The surface that the binder covers on this bacterial N-acetyltransferase is made of helices, a stretch of strand and neighboring loops, one of them rich in glycine.

Target sequence: MLHRDSHAKTEKRGNDMTADKTGAEATVTAEEGRYVIAVEGQTVGLADFADRDGQRVFYHTEIDSSFGGRGLATILVEEALNESRAEGKRIVPVCSMIGTVLKKHPEFDDITDPVTPDVHRWLRTR

Starting design, a helical minibinder of 80 residues: MNEAYEKIREYLERKGSESARRLLALLEKIKREGIMEYFEEHFSNMLIFLEDEDPDESIEILVKIYHEIFIKAYKEYLAQ

Backbone model:
Amino acid sequence: MLHRDSHAKTEKRGNDMTADKTGAEATVTAEEGRYVIAVEGQTVGLADFADRDGQRVFYHTEIDSSFGGRGLATILVEEALNESRAEGKRIVPVCSMIGTVLKKHPEFDDITDPVTPDVHRWLRTR
Amino acid sequence: MNEAYEKIREYLERKGSESARRLLALLEKIKREGIMEYFEEHFSNMLIFLEDEDPDESIEILVKIYHEIFIKAYKEYLAQ
Repeated sequence: MLHRDSHAKTEKRGNDMTADKTGAEATVTAEEGRYVIAVEGQTVGLADFADRDGQRVFYHTEIDSSFGGRGLATILVEEALNESRAEGKRIVPVCSMIGTVLKKHPEFDDITDPVTPDVHRWLRTR
Repeated sequence: MNEAYEKIREYLERKGSESARRLLALLEKIKREGIMEYFEEHFSNMLIFLEDEDPDESIEILVKIYHEIFIKAYKEYLAQ
């Protein structure tokens, strides 16, 4: 009986399978220090992070150029943000892709920290 | 490197919308200020975002984000 608006403003909850713009199944998985996105079992993108003081510092994002234009970067980043919040992390968007997606998601504003020179220095020396 | 910047510039020139012209002006300002190297990874991210999203809304978001990044870079690296 639990009917929901299947596509109304609600994406598949972060851990559900998500289709890219071509309809192909995309799956985001957490690994040590990164989230990876796979399309039908093939890894095609990543978002690197490093944790400090309760902050998840996202510093690099990639999507395989042959998989561009399919919405995969958005899926990857949105799932990474949802999982980071579920872990109680704050977000530091050193990677501008993360920052750009965050502009579409004001629900993360209260857990997003500024990118400071200290963060850049820390990334360089860790 | 320069490849992402040139692809973005060409796209924005063909788009021709007001938001596209604003973003292009910002890109030209980055080039004129001599800080392109600081933005190399940012340009790659910008291209990825534009390829994934609705161009009109995406361009407005990029204008806002990259204006903030430019101001920060100017304060930290050029003006100290």

All structures and outcomes here come from computed models of the complex, not from measurement. The starting design, our first running best, has no reliable placement on the target.

## Design 1

What happens with Phe43Leu in binder helix 3, plus His67Lys and Ile71Lys in helix 4?

Result: The calculation disfavors this design. An aromatic side chain shrinks and two lysines add positive charge, but the binder remains without a reliable placement, so contacts cannot explain why.

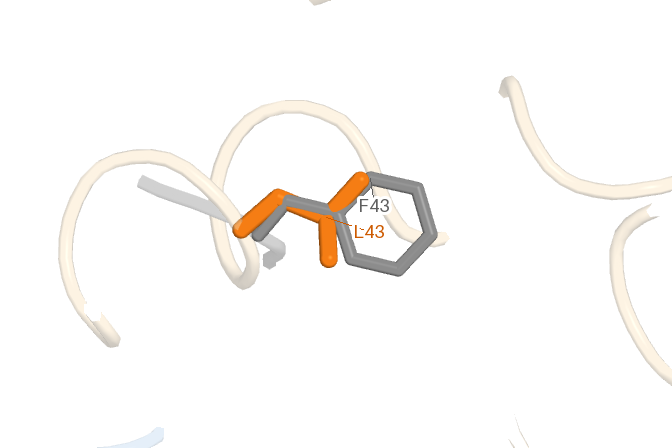
Phe43Leu, with the old binder laid onto the new pose and no target residue near enough to draw; close-ups show old side chains in gray, new ones in orange and target residues in blue. The close-ups each come from a single predicted structure, whose polar contacts are dashed; the text follows the consensus of the predictions, so the two can differ.

## Design 2

How does helix 4 take Ile61Phe, Glu68Tyr and Glu76Pro?

Result: The set is disfavored, and docking stays uncertain. Proline tends to break helices, though its effect cannot be separated from that of the new aromatic rings.

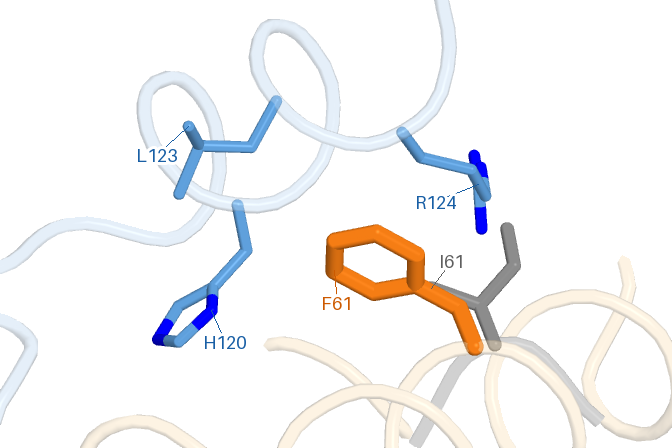
Ile61Phe near target His120, Leu123 and Arg124, with the old binder laid onto the new pose.

## Design 3

What about Glu41Ala and Phe49Leu in helix 3, with Glu53Asp in the following loop?

Result: The starting design is favored over this one. All three side chains get smaller, but there is no trustworthy interface in which to trace the consequences.

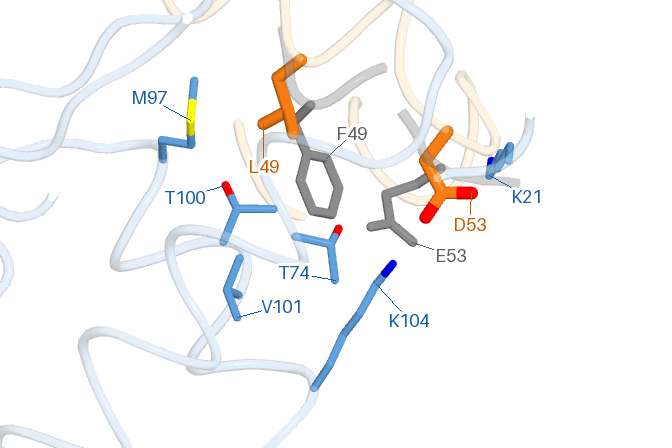
Phe49Leu and Glu53Asp with target Lys21, Thr74, Met97, Thr100, Val101 and Lys104.

## Design 4

Suppose we make Asp52Gln at the end of helix 3, Glu53Tyr beside it and Lys72Tyr in helix 4?

Result: This too is disfavored. Three charged side chains become neutral, and where the binder sits is still unresolved.

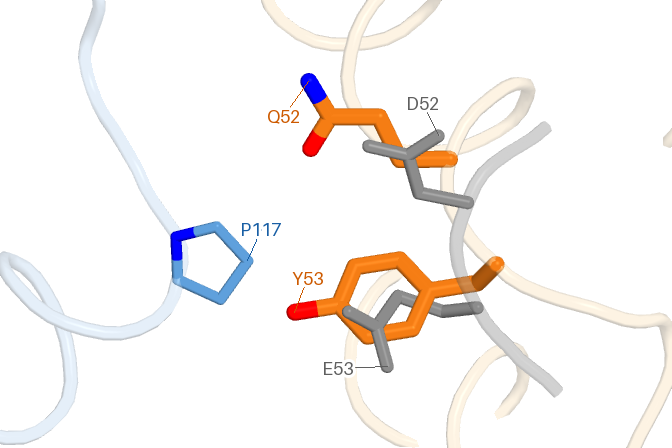
Asp52Gln and Glu53Tyr near target Pro117, with the old binder overlaid on the new pose.

## Design 5

Where do Lys15Arg in helix 1, Arg22Lys in helix 2 and Ile48Thr in helix 3 lead?

Result: The calculation again favors the start. Two mutations conserve charge and the third makes a hydrophobic position more polar, with no dependable contacts to interpret.

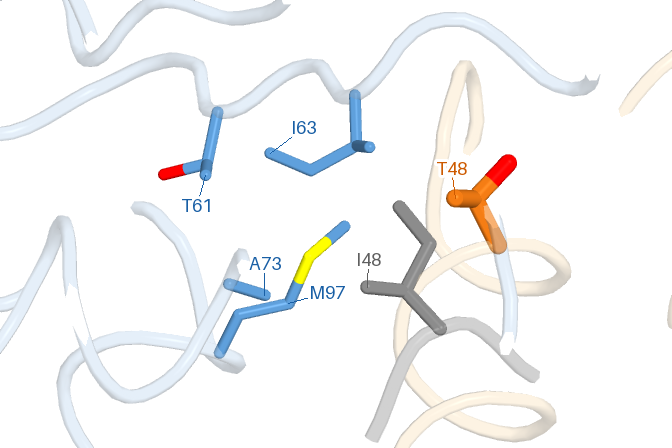
Ile48Thr with target Thr61, Ile63, Ala73 and Met97.

## Design 6

What comes of Glu41Val, Ile48Arg and Phe49Asn, all in helix 3?

Result: They are disfavored, so the start remains the running best. Making adjacent hydrophobic residues polar may remove useful packing surface, but neither model is certain enough to show it.

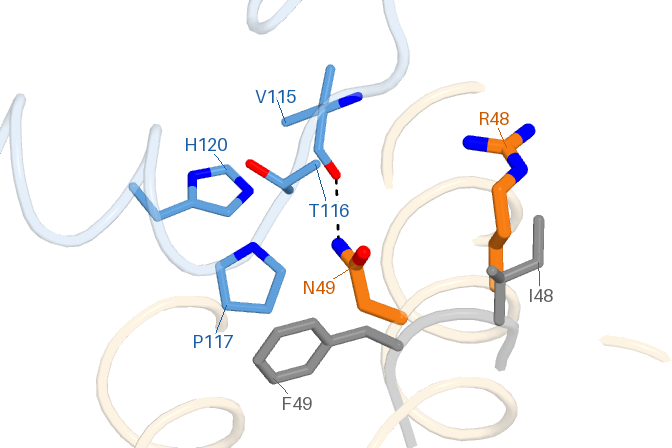
Phe49Asn and Ile48Arg near target Val115, Thr116, Pro117 and His120, with the old binder overlaid on the new pose.

## Design 7

How do Arg22Lys in helix 2, Pro55Gly in the loop after helix 3 and His67Lys in helix 4 fare together?

Result: The calculation strongly favors them, and all three enter the running best. The binder now has a well-defined placement, yet none of these residues keeps a contact with the target.

Glycine allows backbone shapes that proline forbids, so the loop may let helices 3 and 4 settle differently. Both lysine mutations appeared earlier in disfavored sets, but with other partners, so Pro55Gly cannot take sole credit.

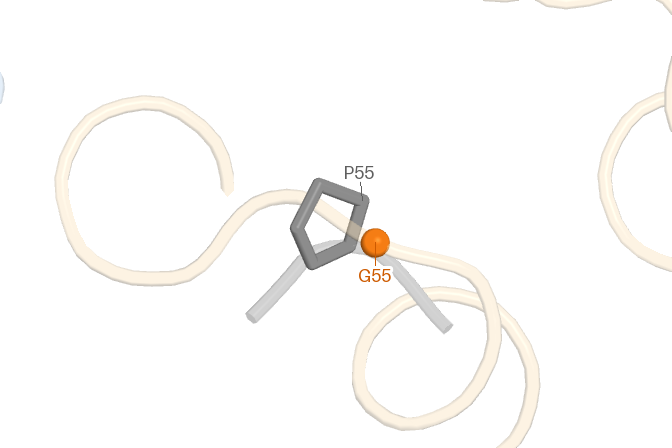
Pro55Gly, with no target residue close enough to draw.

## Design 8

On this new background, what do Phe49Ile, Glu51Ser and Asp52Leu do to helix 3?

Result: The design is strongly disfavored and loses its clear placement. In the running best, binder Phe49 rests against target Met97, Thr100 and Lys104, while binder Glu51 only grazes target Gly68 and Gly69. Binder Asp52 hydrogen-bonds to the backbone of target Gly71, Ala73 and Thr74.

Aspartate suits such a site, where a helix begins and backbone NH groups lie exposed. Leucine's side chain cannot accept those bonds, and isoleucine lacks phenylalanine's broad face; either loss could matter.

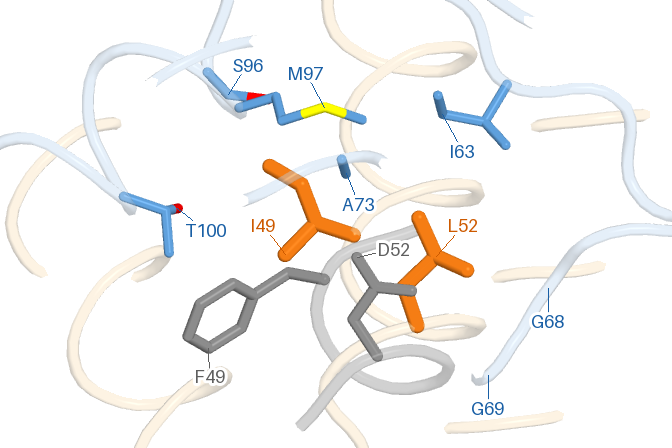
Asp52Leu and Phe49Ile with target Ile63, Gly68, Gly69, Ala73, Ser96, Met97 and Thr100.

## Design 9

What does Met36Glu do alone, in the loop before helix 3?

Result: It is neither favored nor disfavored, and the running best stays. Neither side chain steadily engages the target, which may be why the added charge is tolerated.

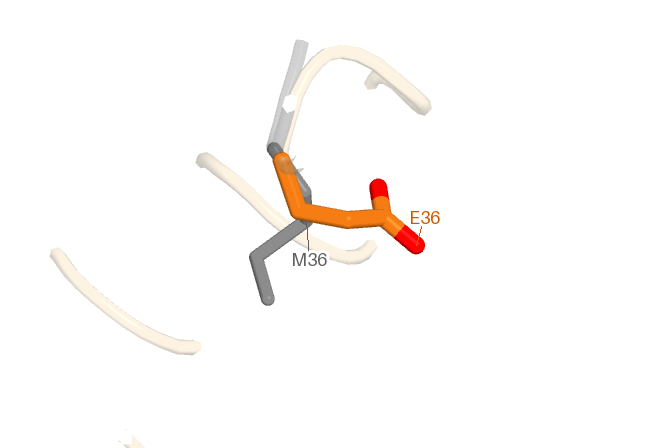
Met36Glu, with no target residue within drawing range.

## Design 10

And if Met36Glu comes with Phe39Met and Phe43Leu in helix 3?

Result: This combination is strongly favored and becomes the running best. Contacts do not explain it: none of these positions holds on to the target before or after, and binder Tyr66 even loses its hydrogen bond to target Ser96. Since Met36Glu alone changed little, replacing one or both phenylalanines probably matters, perhaps through packing within the binder.

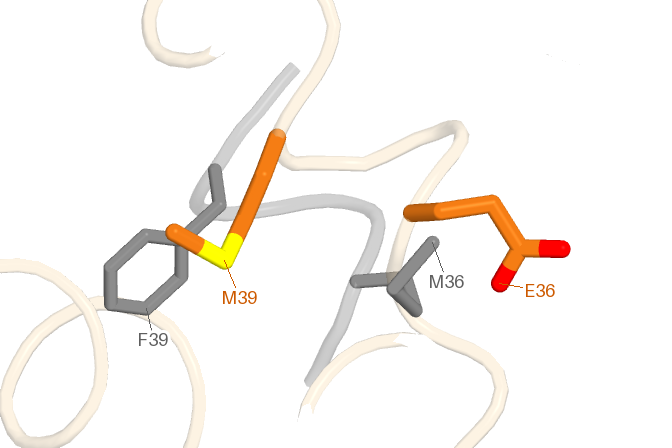
Met36Glu and Phe39Met, with no target residue near enough to show.

## Design 11

What is the effect of Ile71Lys by itself in helix 4?

Result: The calculation favors it, and it is carried forward. Neither residue makes a lasting target contact, but the bond from binder Tyr66 to target Ser96 returns, suggesting an indirect adjustment of the helix. Notice that the running best now holds every mutation from the disfavored Design 1: background matters.

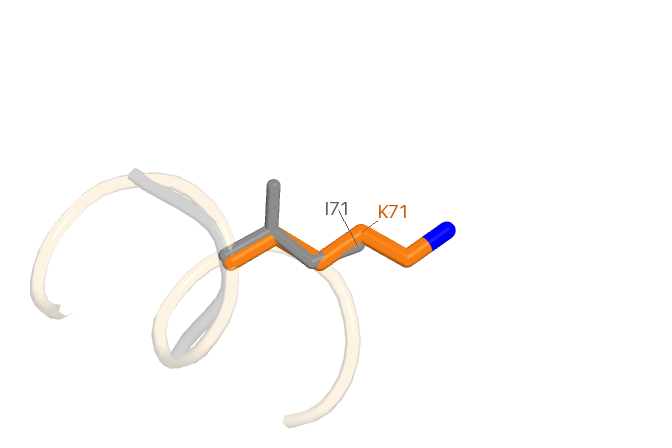
Ile71Lys, with no target residue close enough to appear.

## Design 12

How does Tyr66Phe, also in helix 4, compare?

Result: It is disfavored. Phenylalanine keeps the ring but lacks the hydroxyl that bonded to target Ser96, and it finds no other steady partner. Because this mutation stands alone, we can reasonably infer that the hydroxyl helps in this background.

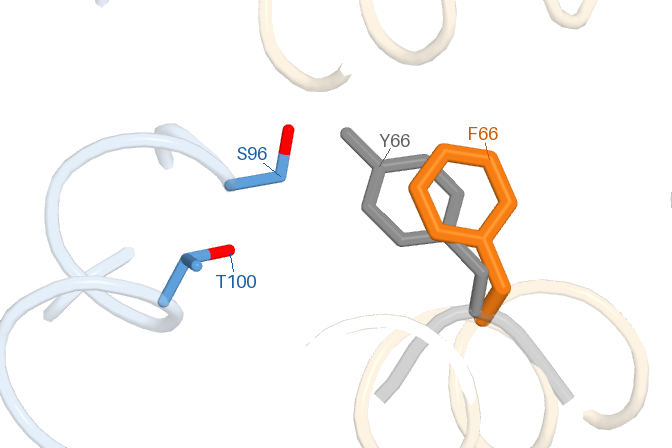
Tyr66Phe with target Ser96 and Thr100.

## Design 13

What if the only mutation is Glu53Tyr, in the loop after helix 3?

Result: The calculation strongly disfavors it. Binder Glu53 lay against target Lys104 and formed a salt bridge with it. Tyrosine instead packs against target Thr74, Val101 and Lys104 and hydrogen-bonds to target Glu78.

Other contacts appear too: binder Glu51 meets target Gly69, binder Asp52 gains a bond to target Thr74, and binder Glu57 pairs with target Lys104. These gains apparently do not make up for the original charge pair, or the bulky ring carries a cost that contacts do not reveal.

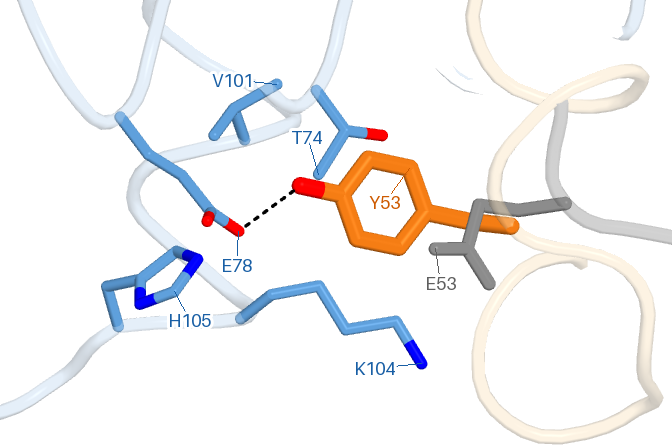
Glu53Tyr with target Thr74, Glu78, Val101, Lys104 and His105.

## Design 14

What would you expect from Glu41Asn and His42Tyr in helix 3, with Ile61Asn in helix 4?

Result: The set is heavily disfavored, and docking becomes uncertain. Binder Glu41 and His42 had hydrogen-bonded to target His60 and Ser96, respectively, and binder Ile61 had leaned on target Lys103. Altered reach could spoil those bonds, and asparagine is a poor match for lysine's hydrocarbon stem, but no single cause is isolated.

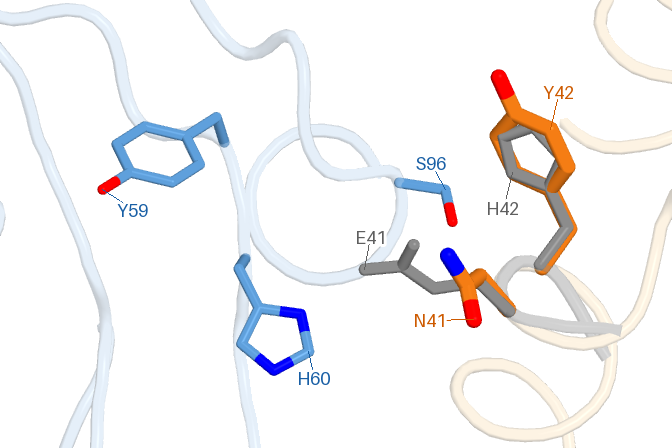
Glu41Asn and His42Tyr near target Tyr59, His60 and Ser96, with the variant laid onto the earlier design's pose.

## Design 15

How does helix 3 respond to His42Asn, Met46Phe and Glu51Gln?

Result: The running best is favored by a wide margin. Binder Asn42 preserves the bond to target Ser96. Binder Phe46 brushes target Ser96 and Thr100, where methionine had no steady contact, and binder Gln51 grazes target Lys21 and Gly69 instead of Gly68 and Gly69. Meanwhile binder Tyr66 loses its bond to target Ser96, possibly because the new ring crowds that spot.

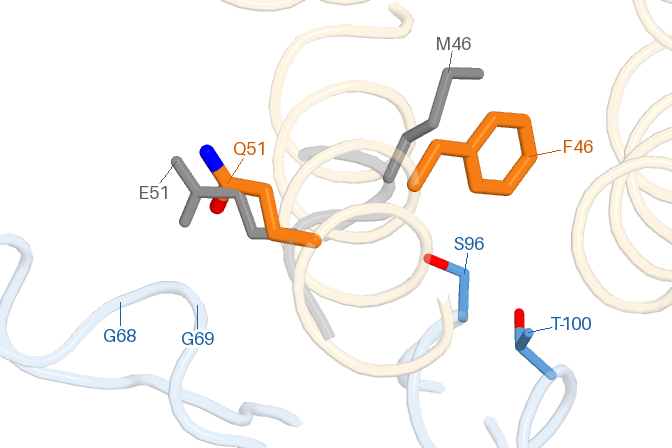
Glu51Gln and Met46Phe with target Gly68, Gly69, Ser96 and Thr100.

## Design 16

What follows from Ile48Glu in helix 3, plus Ile61Trp and Ile65Arg in helix 4?

Result: Strongly disfavored, this design has no dependable placement. Binder Ile48 had nestled against target Ile63 and Met97, binder Ile61 against target Lys103, and binder Ile65 against target Thr100 and Lys103. Charges are costly to bury and tryptophan needs room, so any of the three might disrupt this packing.

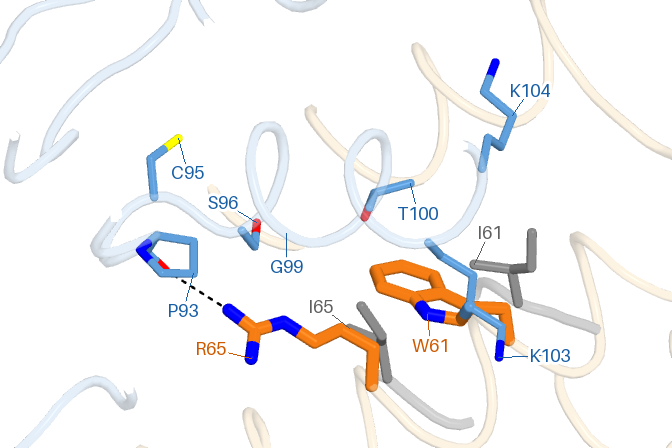
Ile65Arg and Ile61Trp with target residues including Ser96, Gly99, Thr100, Lys103 and Lys104.

## Design 17

How about Ala4Lys in helix 1, Ile48Thr in helix 3 and Ser58Gly in helix 4?

Result: The calculation disfavors them sharply, although the contacts offer little explanation. Binder Thr48 still meets target Ile63 and Met97, and the other two positions have no steady target partner before or after. Threonine may cover the hydrophobic patch less well, or the other mutations may unsettle the binder's fold.

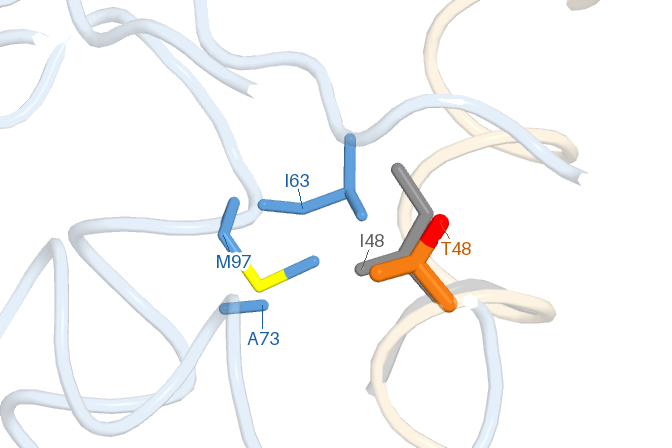
Ile48Thr with target Ile63, Ala73 and Met97.

## Design 18

What do Ile48Met and Glu51Tyr in helix 3 bring, together with Lys72Glu in helix 4?

Result: They are strongly disfavored, and the binder can no longer be placed reliably. Binder Lys72 had hydrogen-bonded to target His120, and glutamate cannot donate such a bond. A flexible methionine facing target Ile63 and Met97, or a large ring beside target Gly68 and Gly69, could also contribute.

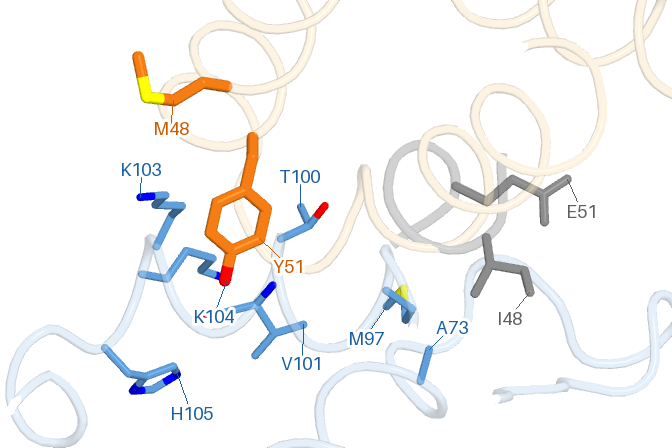
Ile48Met and Glu51Tyr near target Ala73, Met97, Thr100, Val101 and Lys104, with the variant laid onto the earlier design's pose.

## What this target wants

The overall best is Design 11, strongly favored over the start and with a confidently predicted interface: MNEAYEKIREYLERKGSESARKLLALLEKIKREGIEEYMEEHLSNMLIFLEDEDGDESIEILVKIYKEIFKKAYKEYLAQ

It carries Arg22Lys, Met36Glu, Phe39Met, Phe43Leu, Pro55Gly, His67Lys and Ile71Lys. None steadily touches the target, so their collective benefit probably lies in how the binder presents residues it already had.

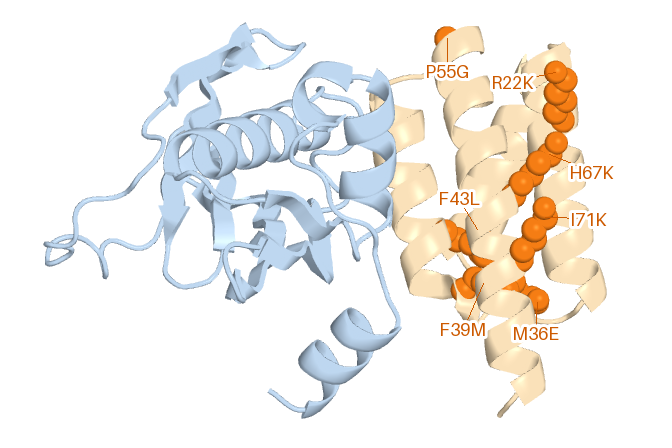
The final complex, with the target pale blue, the binder pale orange and side chains that differ from the start as orange spheres.

The predictions favor a hydrophobic center on helix 3: binder Ile48 against target Ile63 and Met97, and aromatic binder Phe49 against target Met97, Thr100, Val101 and Lys104. On helix 4, compact Ile61 and Ile65 together cover target Thr100 and Lys103.

Around this center, they favor two acidic residues: binder Asp52 for the backbone of target Arg70, Gly71, Ala73 and Thr74, and binder Glu53 for target Lys104. Hydrogen-bonding side chains complete the interface, with binder Glu41 reaching target His60, binder His42, Asn45 and Tyr66 reaching target Ser96, and binder Lys72 reaching target His120.

Single mutations argue most directly against tyrosine at binder position 53 and against removing the hydroxyl at 66. With less certainty about individual positions, the predictions also disfavor putting polar groups in the hydrophobic center, replacing Asp52, or adding bulky rings around the interface.